Minibinder variants against ribosome maturation factor RimM

Target, RimM from Bacillaceae: MEWFNVGTIVNTHGVRGEVRVKSVSDFEEDRFQPGQEVYVEKPETETGYEPLVIKSSRPHKQFILLTFEGFHSIDDVDWMKNAALSVPETALAPLEETEYYFHEIIDADVYTEEGSHLGYVKEILTPGANDVWVVEPAEGRQDILIPYIEEVVQQVDVAEKRITVRVMKGMLPE

Starting binder and first template: MKIYMLTLEEALELVKEDPKEYKKILKRIEEIMKENPKAKYVALKIEDDGEAEILHFYESEEFVEVLRKRIGQNQ

The two are predicted to dock like this:
């Protein structure tokens, strides 16, 4: 079974069992709804994870505040500090054909249509209308900006973590 | 955060009231120009806390205009 990170518990919040979560979110609003099941890292277990059912979810600054069914006080959740929150592959929601989870794109290798290796995606920026994939270049020192638009991104092979792009005039150095 | 597609001069103007960021961006522009004297534009990322970073540079306006229109940061 493959596990996908969806966030990290960075600290407790208050004394009533809330935790502050920094999301590695693809569609975080759906992932952290009340009733959803997530798994907290717990190394002493056989799988390394313990299931949790989200009781409440609310935004707070750059974090999401979560509570879990059965976890009512700071004593119940203090051990979770710095633990990863994950879901199994089977819990990932289906996406529209042209939408991808961040984990499907991060670390993917990027090639031109001619087969030249440009580098790998190290970061996804969400400035507004279209995301920008920041490529750590295979050659050179300049990050390459790939706008996620149909004129540029031609193919995404999620299974092989391979992205094919069409190079537009001016997109690359020189 | 926001990404701006700017000329080298516009990038400096945008950060000039923050001396720490201005010095950092100026140094980065000088490095770019030394190796790439035809550079005219940069993609400048500004975080919500004001931290600035040049992501990439460009020699022509053609792809810069694609980014301006499709990223949706025009004001």
């Amino acid at each position: 079974m493959e596990w996908f990170n969806v966030g990290t518990i960075v600290n407790t919040h208050g004394v009533r069992g809330e935790v502050r979560v920094k999301s590695v979110s693809d569609f975080e609003e759906d992932r952290f709804q009340p009733g959803q099941e997530v798994y907290v890292e717990k190394p002493e277990t056989e799988t390394g994870y313990e299931p949790l059912v989200i009781k409440s979810s609310r935004p707070h600054k750059q974090f999401i505040l979560l509570t879990f069914e059965g976890f009512h006080s700071i004593d119940d959740v203090d051990w979770m500090k710095n633990a990863a929150l994950s879901v199994p592959e089977t819990a990932l929601a289906p996406l529209e054909e042209t939408e991808y989870y961040f984990h499907e794109i991060i670390d993917a290798d990027v090639y031109t249509e001619e087969g030249s290796h440009l580098g790998y995606v190290k970061e996804i920026l969400t400035p507004g209308a279209n995301d920008v994939w920041v490529v750590e270049p295979a050659e050179g020192r300049q990050d390459i900006l790939i706008p996620y638009i149909e004129e540029v991104v031609q193919q995404v092979d999620v299974a092989e973590k391979r992205i094919t792009v069409r190079v537009m005039k001016g997109m690359l150095p020189e | 955060m926001k990404i701006y597609m700017l000329t080298l001069e516009e990038a400096l103007e945008l950060v000039k009231e923050d001396p720490k960021e201005y010095k950092k961006i100026l140094k980065r522009i000088e490095e770019i120009m030394k190796e790439n004297p035809k550079a005219k534009y940069v993609a400048l990322k500004i975080e919500d806390d004001g931290e600035a970073e040049i992501l990439h540079f460009y020699e022509s306006e053609e792809f810069v205009e694609v980014l301006r229109k499709r990223i949706g940061q025009n004001q």

All structures and binding effects described here are predicted by computation, not measured in a laboratory.

1. How does Y58L affect complex formation with the target? Result: Complex formation is predicted to be strongly disfavoured. Binder Y58, on strand 3, only grazes target L145, G170 and M171, yet the leucine variant cannot be placed reliably on the target. Such light contacts do not explain so large a loss.

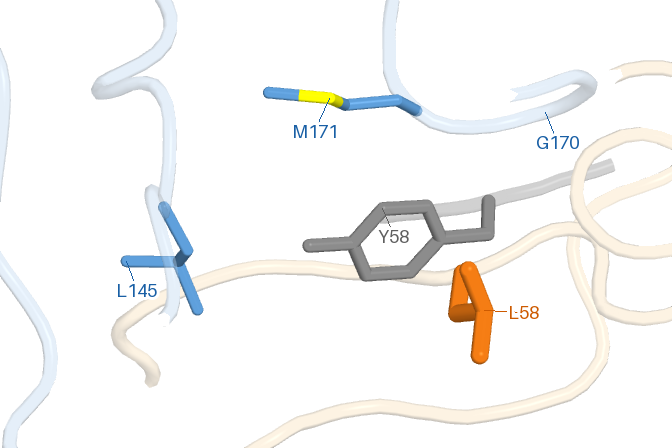
Y58L overlaid on the template's pose, with the old side chain gray, the new one orange and target L145, G170 and M171 blue. Here and below, any dashes link polar atoms that lie close in one sampled model; the text goes by what most predictions agree on, which may be fewer bonds.

2. If built, would E35D/A43I beat the template at binding? Result: Probably not; it is predicted to fall short. Binder E35, on helix 2, forms a salt bridge with target R141, while A43, on strand 2, brushes target L145. The variant has no dependable modelled complex. Aspartate may be too short or isoleucine too bulky, but their effects cannot be separated.

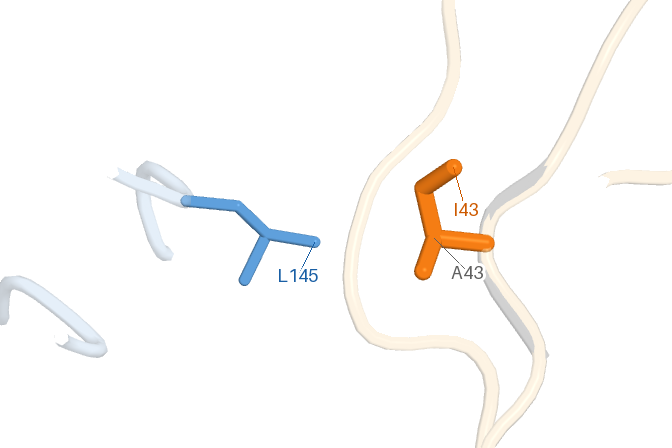
A43I overlaid on the template's pose, beside target L145.

3. What is the verdict on R70I? Result: Neutral, by prediction. Binder R70, on helix 3, forms a salt bridge with target E151, a backbone hydrogen bond to N130 and a contact with I149. Isoleucine instead lies against target N130, V132 and P147, and contacts shift elsewhere. The new packing may offset the lost polar bonds. The template stays unchanged.

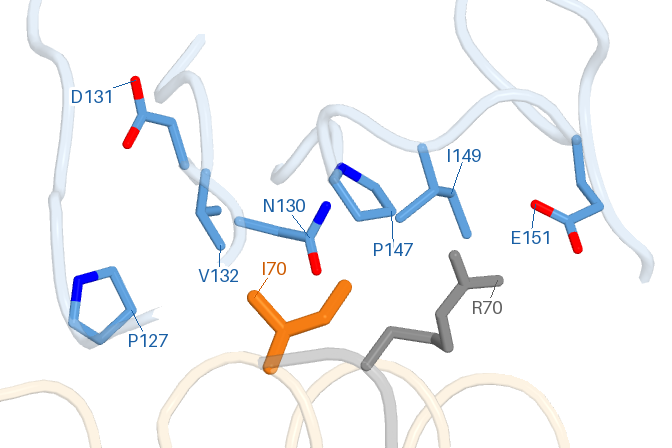
R70I among target N130, V132, P147, I149 and E151.

4. Is binding impaired by H56Y? Result: Yes, predicted binding is severely impaired. Binder H56, on strand 3, hydrogen-bonds to target Q142 and the backbone of D143, and rests against Q142 and L145. With tyrosine, no convincing binding arrangement emerges, perhaps because the larger ring lacks room beside the target strand.

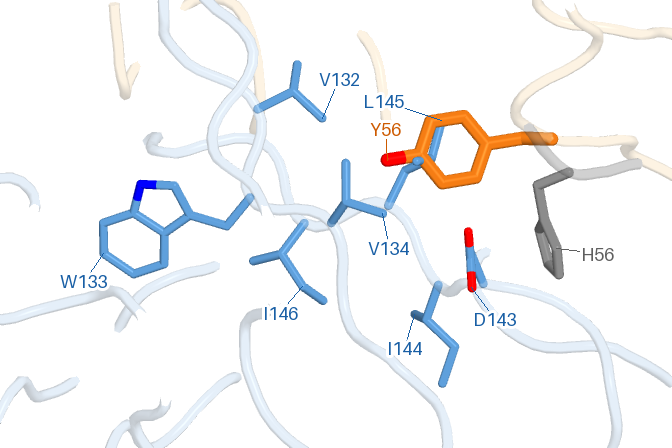
H56Y overlaid on the template's pose, near target V132, D143, I144 and L145.

5. Is F63R a neutral change for binding? Result: No, it is predicted to be highly detrimental. Binder F63, on helix 3, nestles among target P147, M168, G170 and M171. The arginine variant's placement is uncertain, plausibly because this nonpolar patch cannot compensate for burying a charge.

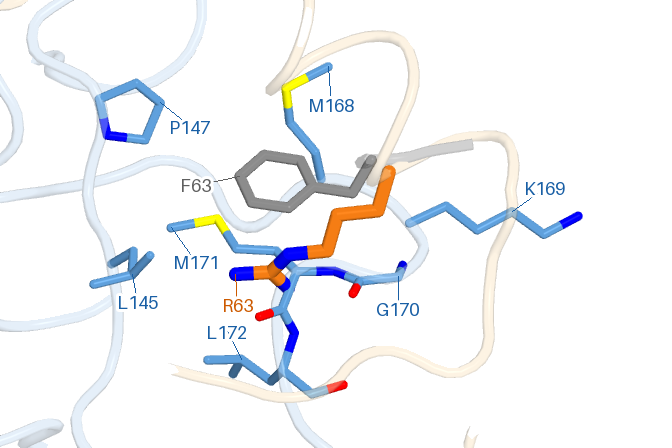
F63R overlaid on the template's pose, near target P147, M168, G170 and M171.

6. What does I3L/F63Y do to complex formation? Result: Complex formation is predicted to be favoured. On binder strand 1, L3 keeps isoleucine's contact with target L125 and trades P127 for V132 and L145. Binder Y63 retains target M168, G170 and M171, loses P147 and adds a hydrogen bond to the L145 backbone. Elsewhere, binder L67 gains target L145, while binder I71 loses target V132. Both the leucine's fit and the tyrosine's hydroxyl could help, but neither is tested alone. This variant becomes the template.

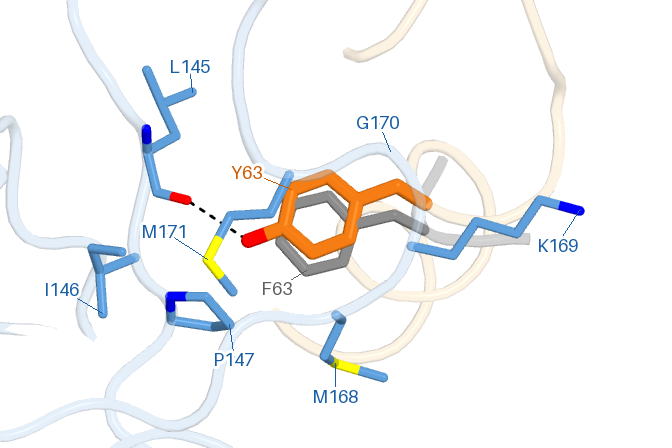
F63Y with target L145, P147, M168, G170 and M171.

7. Would L55G, once made, bind better than the template? Result: Probably not; it is expected to fall far short. Binder L55, on strand 3, sits against target L145, and the glycine variant yields no trustworthy complex. Removing the side chain probably sacrifices hydrophobic packing and may also loosen the strand.

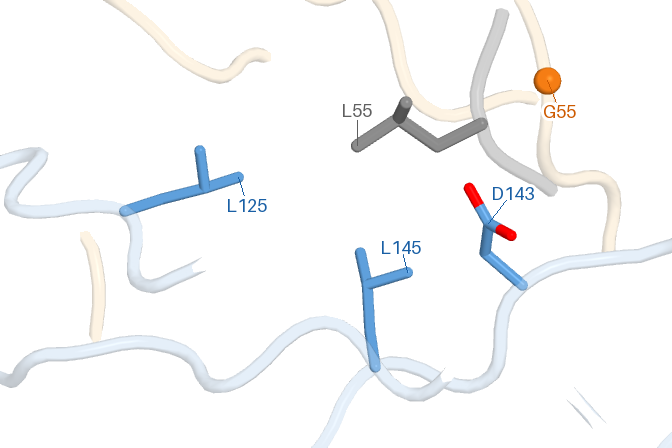
L55G overlaid on the template's pose, near target L125, D143 and L145.

8. What is the verdict on F57Q/Y58I? Result: Detrimental to predicted binding. On binder strand 3, F57 lies against target Q142 and hydrogen-bonds to it through its own backbone, while binder Y58 skims target L145, G170 and M171. The variant's contacts cannot be assigned with confidence. Losing either aromatic ring could be responsible.

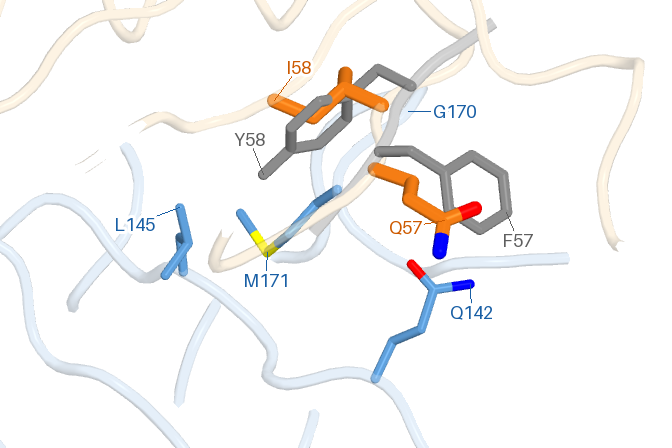
F57Q/Y58I with target Q142, L145, G170 and M171.

9. Does Y58S/E62Y impair binding? Result: Yes, the computed impairment is large. Binder Y58 makes only glancing contact with the target, and binder E62, on helix 3, leans on target K169. No reliable pose is found for the variant. The loss fits the earlier replacements of Y58, although removing a negative charge near the lysine may also matter.

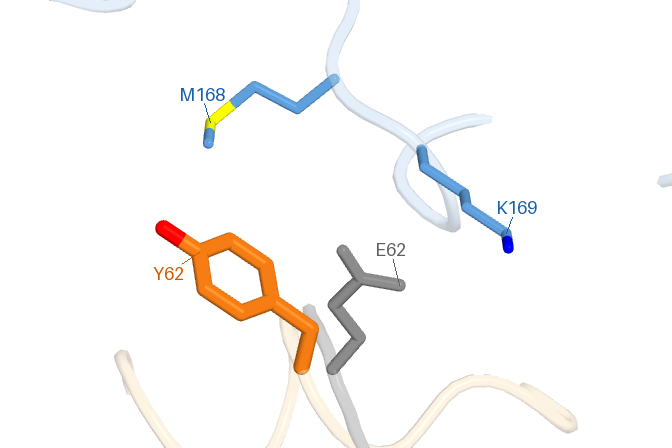
E62Y overlaid on the template's pose, beside target M168 and K169.

10. Is Y63I neutral as far as binding goes? Result: No, it is modelled as strongly detrimental. Binder Y63 covers target M168, G170 and M171 and hydrogen-bonds to the L145 backbone; with isoleucine, the binding geometry is unresolved. Phenylalanine supports a defined complex without that bond, so the missing ring is probably part of the cost.

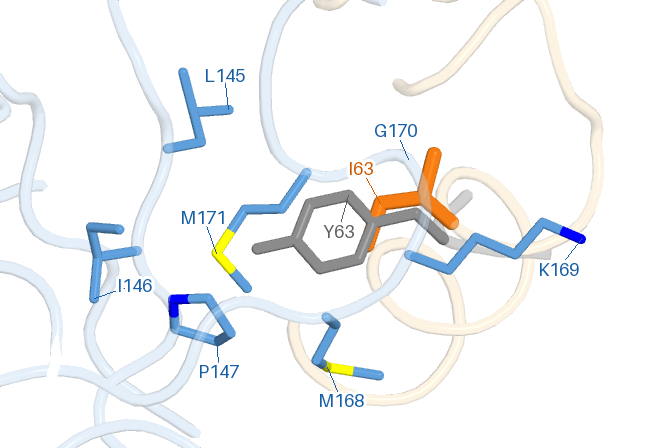
Y63I with target L145, M168, G170 and M171.

11. How does complex formation respond to H56A? Result: It is predicted to be favoured. Binder H56 hydrogen-bonds to target Q142 and the D143 backbone and, in this template, touches target P173. Alanine only just reaches Q142 and D143, so the contacts alone do not explain the gain. Together with H56Y, it suggests a cramped site where small size is worth more than those bonds. H56A joins the template.

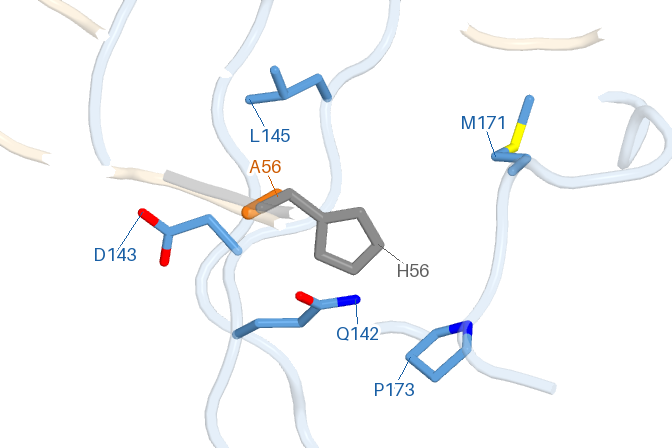
H56A with target Q142, D143, L145 and P173.

12. Assuming I71W were built, would it outdo the template at binding? Result: Probably not; its predicted binding is weaker. Binder I71, on helix 3, rests on target P127. Tryptophan keeps that contact and adds target V132 and L145, but binder L3 loses its own contact with V132. The large ring may disturb existing packing more than it adds to it.

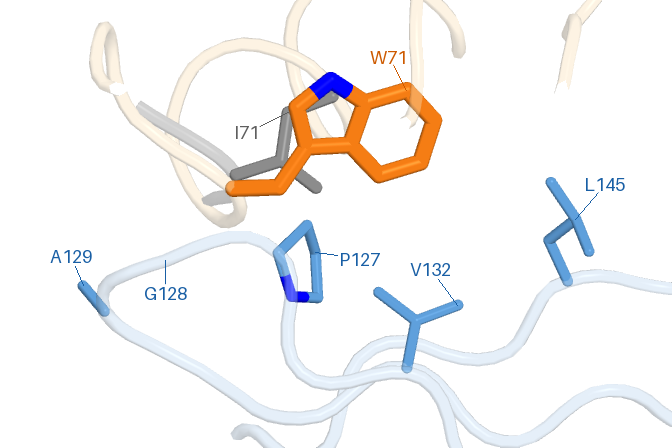
I71W with target P127, A129, V132 and L145.

13. What is the verdict on K45L/Y63T? Result: Highly detrimental, by prediction. Binder K45, on strand 2, forms a salt bridge with target E123 and touches L125, while binder Y63 engages target M168, G170, M171 and the L145 backbone. The variant cannot be positioned with confidence. Leucine lacks the charge and threonine the ring; the other variants at position 63 make Y63T a suspect, without clearing K45L.

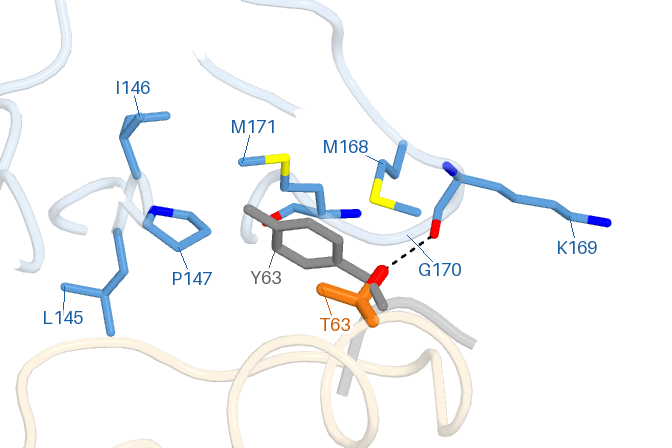
Y63T with target L145, M168, G170 and M171.

14. Is binding impaired by R70A? Result: Not at all; it is predicted to be greatly enhanced. Binder A70 gives up arginine's salt bridge with target E151 and its packing against N130. It keeps target P147 and I149 and the backbone-to-backbone hydrogen bond with N130, and its backbone makes a further bond to N130. Since isoleucine is neutral in an earlier template, small size, more than loss of charge, may let helix 3 settle against the target. R70A is carried into the template.

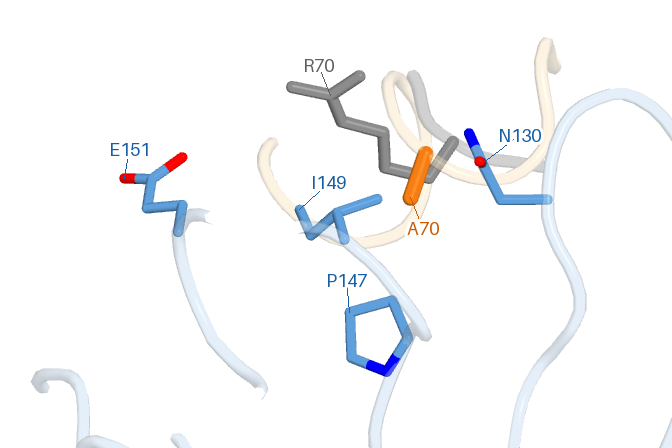
R70A with target N130, P147, I149 and E151.

15. Is F57Y/A70S a neutral change for binding? Result: No, it is predicted to be detrimental. Binder Y57 keeps phenylalanine's interactions with target Q142, and binder S70 keeps alanine's with target N130, P147 and I149, so the contacts leave the loss unexplained. Each mutation adds a hydroxyl that may be costly to shield from water. Neither is kept.

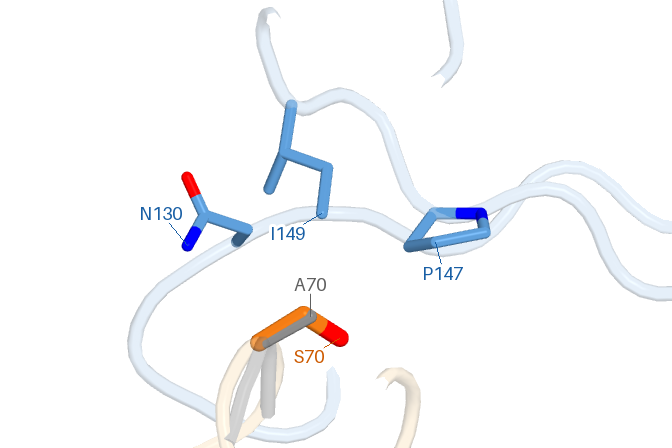
A70S with target N130, P147 and I149.

The best design overall carries I3L/H56A/F63Y/R70A. It is predicted to bind far better than the starting binder, and its interface is modelled with confidence.

Final sequence: MKLYMLTLEEALELVKEDPKEYKKILKRIEEIMKENPKAKYVALKIEDDGEAEILAFYESEEYVEVLRKAIGQNQ

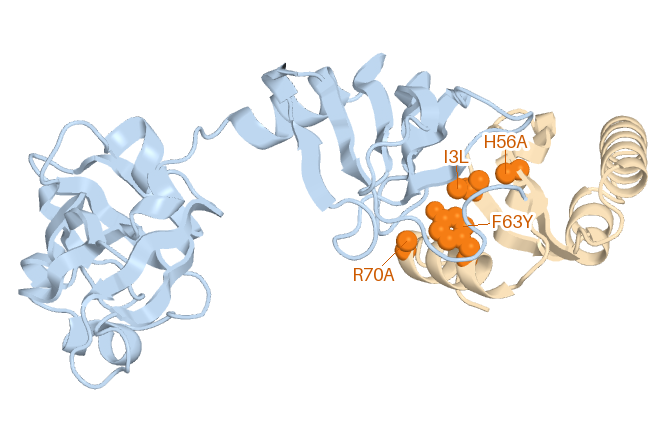
The final complex, with the target pale blue, the binder pale orange and the I3L/H56A/F63Y/R70A side chains as orange spheres.

Against RimM, the predictions favour a largely hydrophobic face built around an aromatic ring at binder position 63. Tyrosine there covers target M168, G170 and M171 and hydrogen-bonds to the L145 backbone, though its advantage over phenylalanine is seen only together with I3L. Binder L3 meets target L125, P127 and V132, binder L55 meets target L145, and binder I71 meets target P127. Binder M1, V66 and L67 extend this packing but are not varied.

The predictions also favour alanine at binder positions 56 and 70, even at the price of hydrogen bonds or a salt bridge. They support keeping binder Y58 despite its slight contacts. More tentatively, since the evidence comes from paired mutations, they support binder K45, F57 and E62, opposite target E123, Q142 and K169 respectively.

The changes predicted to be worth avoiding in the binder are a charged or non-aromatic residue at 63, tyrosine's bulk at 56, glycine at 55, loss of the tyrosine at 58, tryptophan at 71, and hydroxyls added together at 57 and 70.